Designing a minibinder for a xanthine dehydrogenase accessory factor

The target is a xanthine dehydrogenase accessory factor from Rhodobacterales, possibly a single domain of it: MSLDLAALTRAVAQHLRLVRVLVLKHAGSVPRETGTSMLVTTNGLEGTIGGGRLEDEAIRAARALLAEDAAPRLQTYPLGPRLGQCCGGSVTLLYEVFTAQNLPSALPYARPIDPAAPPPAQLTPLPDGTPRIEAGWIIEGPPPQNRPLWLFGAGHVGRAIVSILAPLNDRQITWVDTSADRFPDTPANVTPLIAADPARVVPYAPAHADHLIMTYSHDFDFALCHALLSHGFHSAGLIGSDTKWIRFQRRLATLGHSDAQIQRITCPIGDPALGKPPQAIAIGVVYALLKGKELQSQ

The starting binder has 85 residues: MSEEQRRREAMYFQRMLEVAHQINRLARAKGLKAVDVGVDPDDDDDEDLEEEYEKVMAELLEELKEIESGKSKGPPRIIKIFLRR

The two are predicted to dock like this:
């Protein structure tokens, strides 16, 4: 896990002052990996470090630091019966107070945790963006980026998909629809792209991008499928019924696309057994997309 | 249009969009509103596509610079990118 700078910045803007609790290292059986964090305010909590008595103690310790102008604090916790753990081991937590004055502006973010430590000669982030400690300093890098995603349609299903995908912060999302008023407020890794004719923007997508199609118009959806098959893409998914897809395949074949080309578009995508509410559809689609990124080649 | 010219247009578009992504990431990190990107289908007015793209890119880079320095109060809405027929 790596630092979610947008979430930290938003939380500081809302609460003015908070403590970030970061898992730096652990041994034995623990619920969360290194880089997991939570944001603790006087009356609230965002995120988790795994729950249980360790988290309860960390929340209490963080709130005590809110009452003081405390420097960063490292605390190592033995894991055993006192913390409700069956196995030995330890975890180290870093407590940091954040306000508007000490927010980083960008990743990677390097800072001393030992105030007397001079900067090391080299401190580069790990490739996965998780915390790296060296010589009393810590660096957190940007997370690795997955393939860009072009998502066509800002209706209820598209919004539900973005609400699940965007917080992962592991890819850039270009979100296409026909007018500005169709978009809600968007997260940092989502860029709305307004095009009166969405298919016209397909040639401008990176050749290695993933695509999801779920516009409000079957005609737009068909034009997008046709445009994608005429241009390069890594993967493409169409939201729709088997009946819709059978009709589209027939029409695409009459336009000269081979069966092999047409089958590069996945439809249906997701799991209809999950139900019809937009959130249920989105869960199935996101699962398929995330699973596909691990299984797909070029 | 030739295949080579189409590829160059796509490259320019992708470059402009990448700067728009950076503007949005930085604006959100500073608690400002995100920008939308609009494509303008004005297909006939300008003959020099590279000149138009350089003009738009200069505007995008200036906005990014102002956000980085803390001088911007946030981009309000829509950055227009030209798109040929």
């Amino acid at each position: 896990m790596s630092l979610d700078l947008a979430a930290l910045t938003r939380a500081v803007a809302q609460h003015l002052r908070l403590v970030r609790v970061l898992v730096l290292k652990h041994a034995g059986s623990v619920p969360r990996e290194t880089g997991t964090s939570m944001l603790v305010t006087t009356n609230g909590l965002e995120g988790t470090i795994g729950g249980g008595r360790l988290e309860d103690e960390a929340i209490r310790a963080a709130r005590a630091l809110l009452a003081e102008d405390a420097a960063p604090r490292l605390q190592t916790y033995p894991l055993g019966p006192r913390l409700g753990q069956c196995c030995g081991g330890s975890v180290t937590l870093l407590y940091e107070v954040f306000t508007a004055q000490n927010l980083p502006s960008a990743l990677p973010y390097a800072r001393p945790i030992d105030p007397a430590a001079p900067p090391p000669a080299q401190l580069t982030p790990l490739p996965d963006g998780t915390p790296r400690i060296e010589a009393g300093w810590i660096i957190e890098g940007p997370p690795p980026q997955n393939r860009p995603l072009w998502l066509f349609g800002a209706g209820h299903v598209g919004r539900a998909i973005v609400s699940i995908l965007a917080p992962l912060n592991d890819r850039q999302i270009t979100w296409v629809d026909t007018s500005a008023d169709r978009f809600p407020d968007t997260p940092a890794n989502v860029t709305p792209l307004i095009a009166a004719d969405p298919a016209r923007v397909v040639p401008y997508a990176p050749a290695h991008a993933d695509h999801l199609i779920m516009t409000y118009s079957h005609d737009f959806d068909f034009a997008l499928c046709h445009a994608l098959l005429s241009h390069g893409f890594h993967s493409a998914g169409l939201i729709g019924s088997d009946t819709k897809w059978i009709r589209f395949q027939r029409r695409l074949a009459t336009l000269g696309h081979s069966d092999a080309q047409i089958q590069r578009i996945t439809c249906p995508i997701g799991d209809p057994a999950l139900g019809k509410p937009p959130q249920a559809i989105a869960i199935g689609v996101v699962y398929a997309l995330l699973k596909g990124k691990e299984l797909q080649s070029q | 249009m030739s295949e080579e010219q189409r590829r160059r247009e796509a490259m320019y578009f992708q470059r402009m969009l990448e700067v728009a992504h950076q503007i949005n990431r930085l604006a959100r990190a500073k608690g400002l509103k995100a920008v939308d990107v609009g494509v303008d289908p004005d297909d006939d007015d300008d003959e020099d596509l590279e000149e138009e793209y350089e003009k738009v890119m200069a505007e995008l880079l200036e906005e990014l610079k102002e956000i980085e320095s803390g001088k911007s109060k946030g981009p309000p809405r829509i950055i227009k990118i030209f798109l040929r027929r």

The site centres on a target strand running from V190 to A195. Nearby lie the target's W150 and Q172, a loop from D185 to A188, and a helical patch bearing R200, V201 and Y204. The binder's first strand pairs with the target strand through the backbone of V37 and V39. Its first helix stretches across the site, with A10 and F13 against Y204, L17 against W150, and H21, N24, R25 and R28 making polar contacts further along. On its second strand, L83 rests against the target's R200 and Y204.

All the structures and binding effects we discuss are computed, and none has been measured. Each step changes the parent sequence, meaning the best design up to that point.

Step 1. With Q14->M, the binder is predicted to bind much more weakly. In the first helix, Q14 donates a hydrogen bond to the backbone of target Y204 and leans on P206. Methionine lies against both residues but has no donor to offer. Elsewhere, binder R28 loses its hydrogen bond to the target's T186 backbone, and binder V39 leaves target V201. The likely lesson is that extra nonpolar contact cannot replace a polar anchor here.

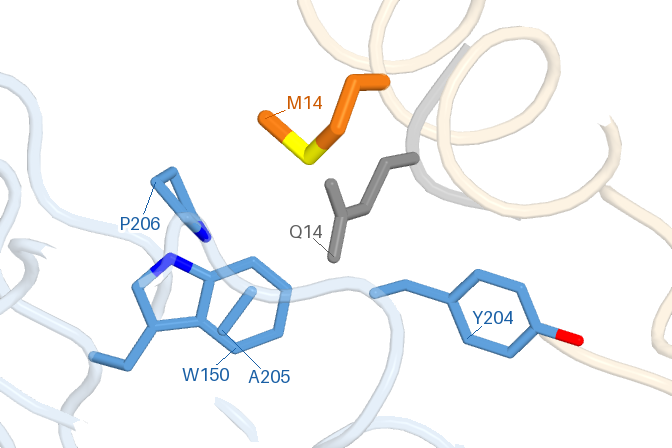
Q14->M beside target Y204, A205 and P206, with the old side chain in gray, the new one in orange and target residues in blue. The close-ups each come from a single predicted structure, whose polar contacts are dashed; the text follows the consensus of the predictions, so the two can differ.

Step 2. E9->F + A29->V + K30->Y + V39->E is expected to hurt badly. The variant has no reliable bound structure, so we can reason only from the parent. There, binder E9 hydrogen-bonds to target Y204, which phenylalanine cannot do, and binder A29 and K30 sit by target T9. Binder V39 fits against target A195 and V201, a nonpolar spot where a carboxylate would probably be costly. That makes V39->E a suspect, though we cannot separate it from the others.

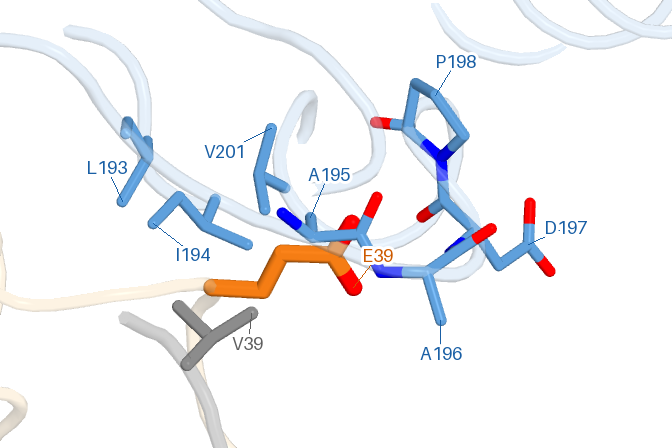
V39->E near target L193, I194, A195 and V201, with the variant overlaid on the parent's pose.

Step 3. L83->I, in the second strand, is predicted to improve binding. Isoleucine contacts the target's R200 and Y204 just as leucine does. Further off, binder N24 switches its hydrogen bond from target T191 to the V190 backbone, binder A29 meets target L5, and binder R28 approaches the like-charged target R10. These shifts do not clearly explain the gain, but side chains branched at the beta carbon suit strands, so isoleucine may steady this one. I83 enters the parent sequence.

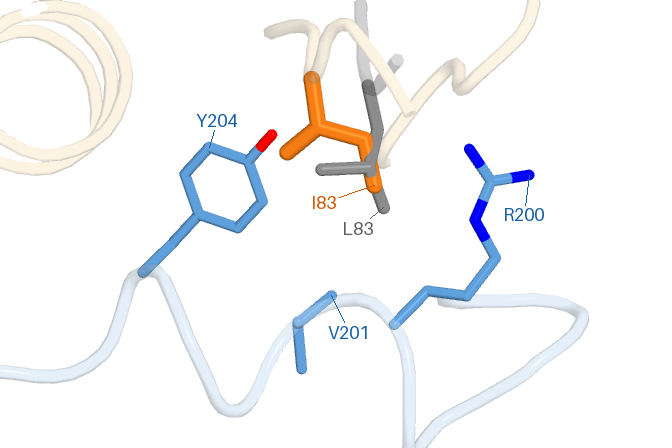
L83->I with target R200, V201 and Y204.

Step 4. After R84->L, the modelled interaction gets weaker. In the current parent, this loop residue near the binder's end uses its backbone to hydrogen-bond to target Y204. Leucine only grazes R200 and Y204, and binder N24 also loses its bond to target V190. Since the lost bond at position 84 comes from the backbone, the side chain probably matters indirectly, by positioning the tail.

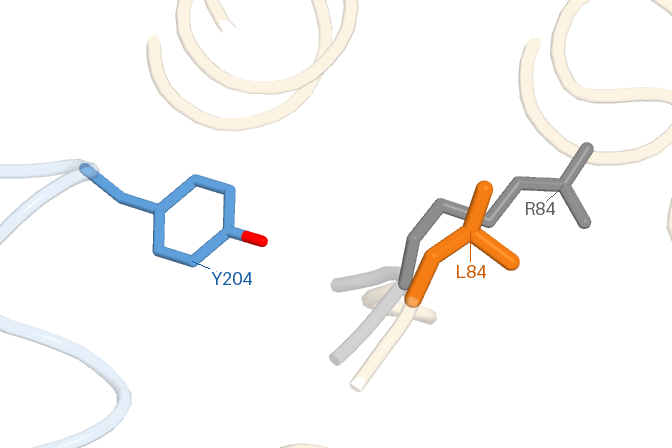
R84->L next to target Y204.

Step 5. E68->Y underperforms the parent in silico. In the binder's second helix, E68 only brushes target S105, and tyrosine finds no lasting partner. Binder R85 loses a backbone hydrogen bond to target R200 and brings its positive charge near that arginine, while binder V37 loses contact with target T191. Any effect seems indirect, and the local contacts do not account for it.

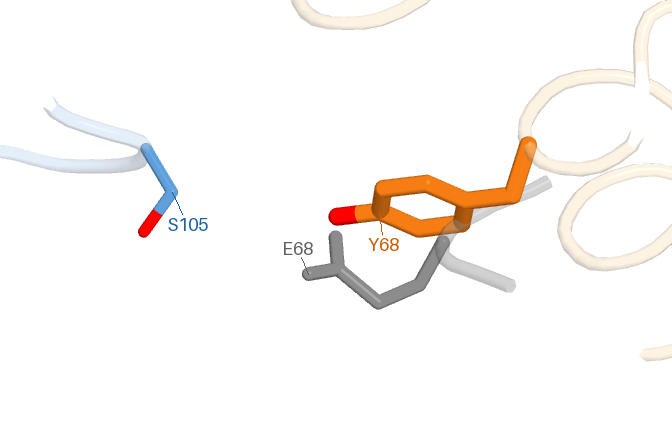
E68->Y and target S105.

Step 6. E9->M + L17->G is predicted to impair binding severely. No dependable pose emerges. By now binder E9 makes only glancing contact with target Y204, whereas L17 sits against target W150. Glycine removes that hydrophobic side chain and tends to destabilize a helix, so it is the more plausible cause, although both substitutions arrive together.

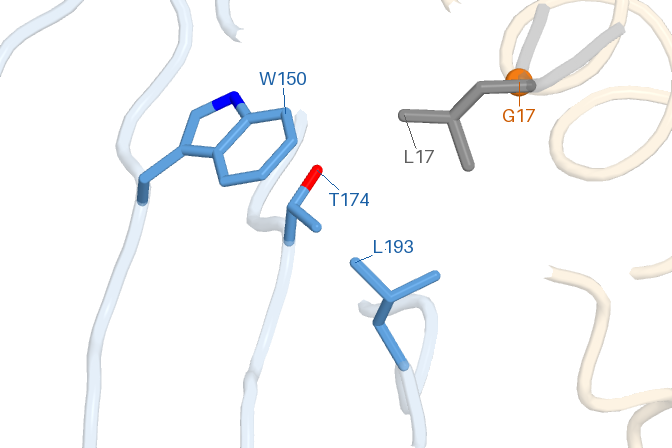
L17->G near target W150, T174 and L193, with the variant placed on the parent's pose.

Step 7. R25->L makes the modelled interaction far weaker. From the first helix, arginine hydrogen-bonds to target Q172 while lying against A188. Leucine keeps only the A188 contact. Its neighbours suffer too, as binder H21 stops packing against Q172 and binder N24 loses its bond to the target's V190 backbone. We can infer that a long hydrogen-bond donor helps seat this part of the helix.

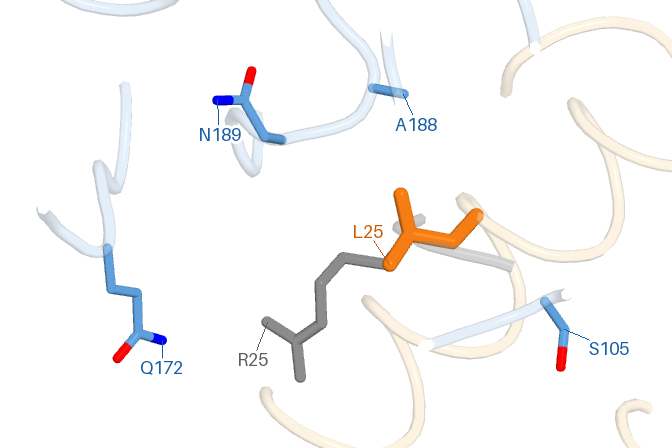
R25->L among target Q172, A188 and N189.

Step 8. F13->Y + H21->Q underperforms by a wide margin in silico. Both substitutions look mild, yet the complex can no longer be modelled with confidence. In the parent, binder F13 rests on target Y204, and binder H21 fits against target Q172 and T191, hydrogen-bonding to the latter. An added hydroxyl may be unwelcome at position 13, or glutamine may fail to mimic the histidine ring. This step cannot tell us which.

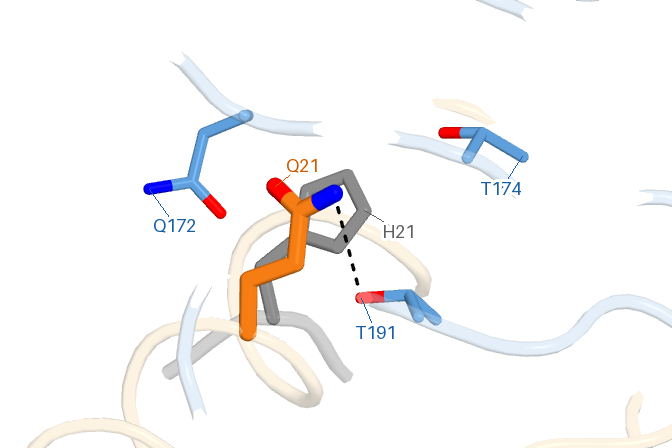
H21->Q with target Q172, T174 and T191.

Step 9. For L17->A + D36->L, the prediction is much weaker binding. There is no trustworthy pose to inspect. Binder D36 normally lies on target P192 and I194 at the start of the paired strand, and L17 covers target W150. Alanine suits a helix well but has little reach. Taken with step 6, this suggests that position 17 needs bulk, though it is never changed alone.

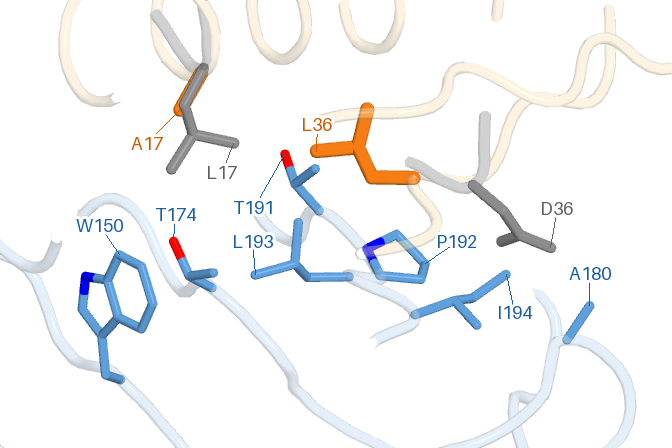
L17->A + D36->L near target W150, P192 and I194, with the variant superimposed on the parent's pose.

Step 10. G31->N + I83->Y is expected to hurt considerably. The binder's loop residue 31 merely trades a faint contact with target T9 for one with target R10. Y83 still meets the target's R200 and Y204, and binder F13 gains contact with target L193, but hydrogen bonds from binder N24 to target V190 and from binder R85 to target R200 disappear. The larger ring may displace the tail, or the loop may need glycine's flexibility.

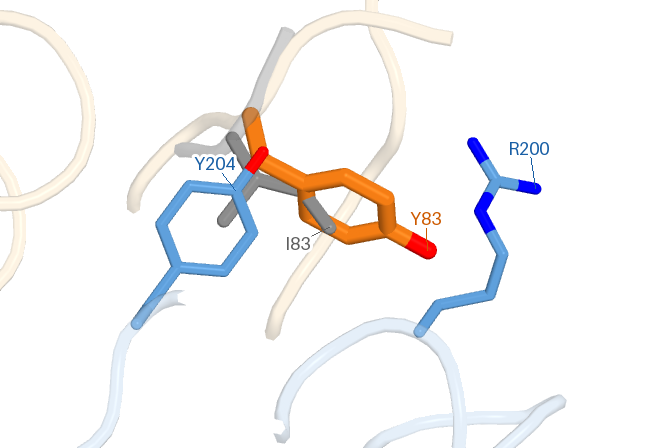
I83->Y beside target R200 and Y204.

Step 11. With G38->Q + S72->A, the binder is predicted to bind more tightly. Position 38 lies between the strand-pairing valines, where glycine scarcely reaches target I194. Glutamine packs against that residue and is also better suited to a strand. Binder N24 regains its hydrogen bond to target T191, binder R28 moves away from target R10, and binder A29 loses its contacts with target L5 and T9. Loop position 72 has no steady contact before or after, so Q38 is the likelier contributor, without proof. Both substitutions join the parent sequence.

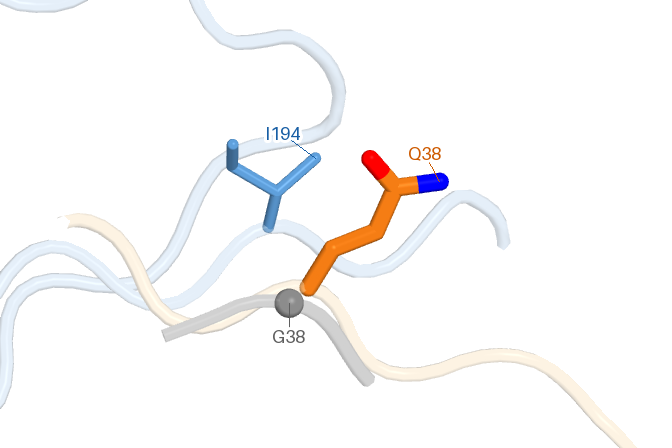
G38->Q and target I194.

Step 12. F13->L + R25->W + L26->N + Q38->D is predicted to impair binding greatly. The binder shifts on the target. Its L13 still meets target Y204, D38 still meets target I194, and position 26 stays clear of the interface. W25, however, gives up target Q172 and A188 for Q145, N169 and N189. Binder R28 loses its salt bridge to target D185 and its bond to the T186 backbone, and new hydrogen bonds from binder H21 to target T174 and R28 to target N169 apparently do not compensate. This fits step 7, though no single substitution can be blamed.

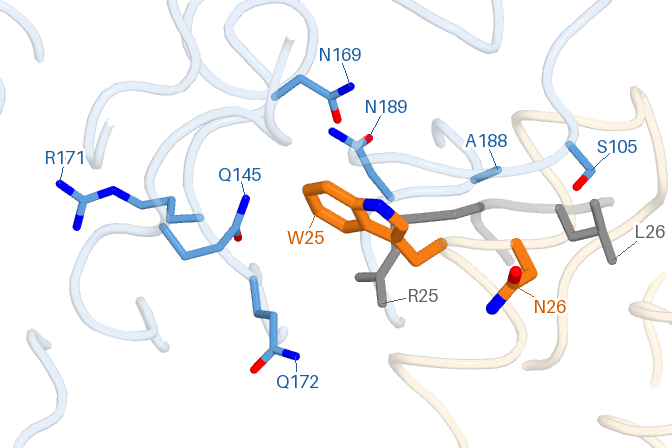
R25->W + L26->N near target Q145, N169, Q172, A188 and N189.

Step 13. L26->Y leaves predicted binding about the same. Neither side chain at this helix position keeps hold of the target. Binder R28 gives up its salt bridge with target D185 but gains hydrogen bonds to the P187 and V190 backbone, while binder R25 and D36 lose contact with target A188 and I194, respectively. Gains and losses may roughly cancel. The parent keeps L26.

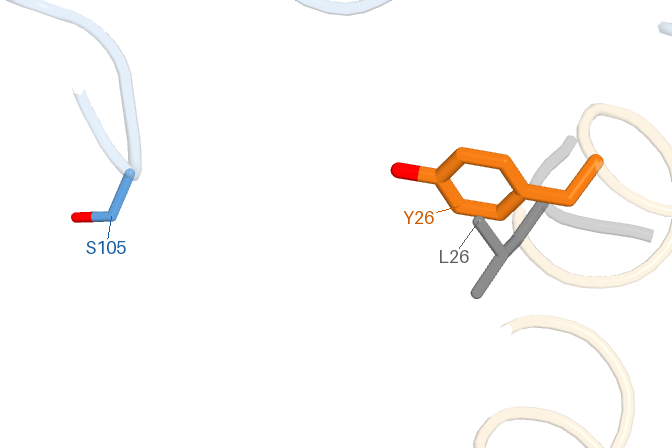
L26->Y with target S105.

Step 14. A10->I + N24->H + D36->S + E63->A outperforms the parent in silico. Binder I10 offers target Y204 a larger hydrophobic side chain. Where N24 hydrogen-bonds to target T191, H24 bonds to the backbone of P187 and V190 and rests on A188, plausibly securing the helix to that loop. Binder S36 keeps target P192 but releases I194, and position 63, in the second helix, remains off the interface. Binder Q14 loses contact with target P206, and binder R84 loses its bond to target Y204. The credit belongs to the group, and all four substitutions are kept.

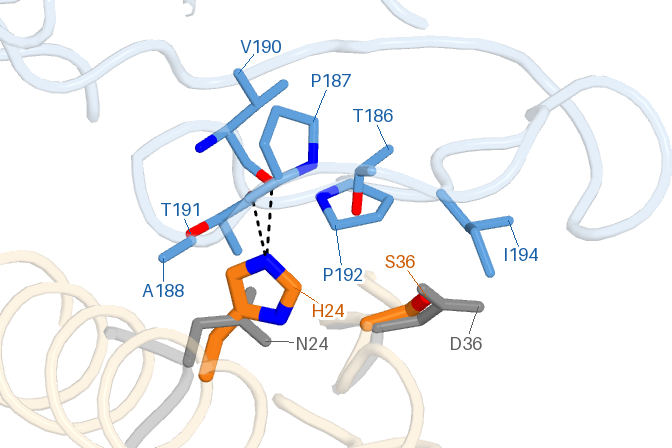
N24->H + D36->S with target P187, A188, V190, T191, P192 and I194.

Step 14 gives the best design overall, with a confidently modelled interface and predicted binding far stronger than at the start. It carries A10->I + N24->H + D36->S + G38->Q + E63->A + S72->A + L83->I.

Its sequence is: MSEEQRRREIMYFQRMLEVAHQIHRLARAKGLKAVSVQVDPDDDDDEDLEEEYEKVMAELLEALKEIESGKAKGPPRIIKIFIRR

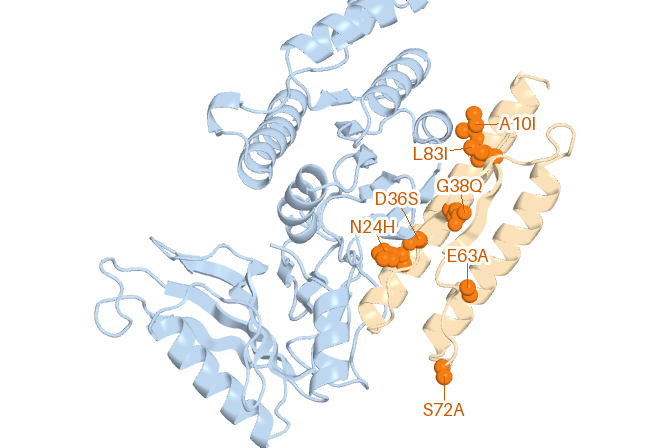
The final complex, with the target in pale blue, the binder in pale orange and side chains that differ from the start as orange spheres.

So what does this target want? The predictions favor a binder strand paired with the target's P192 to I194 backbone, with nonpolar V37 and V39 against L193 and V201, Q38 over I194, and a small S36 by P192. They favor hydrophobic side chains around target Y204, supplied by binder I10, F13 and I83, and a bulky one, L17, on target W150.

They also favor well-placed polar groups along the binder's helix: Q14 for the target's Y204 and A205 backbone, H21 for T191, H24 for the P187 and V190 backbone, R25 for Q172, and R28 for D185 and T186.

The clearest predicted penalties come from replacing binder Q14 or R25 with a nonpolar side chain, with smaller ones for leucine at 84 and tyrosine at 68. More tentatively, since these changes appear only in combinations, the predictions argue against shrinking binder L17, putting a charge at 39, altering F13 or H21, and placing a large ring at 25 or 83.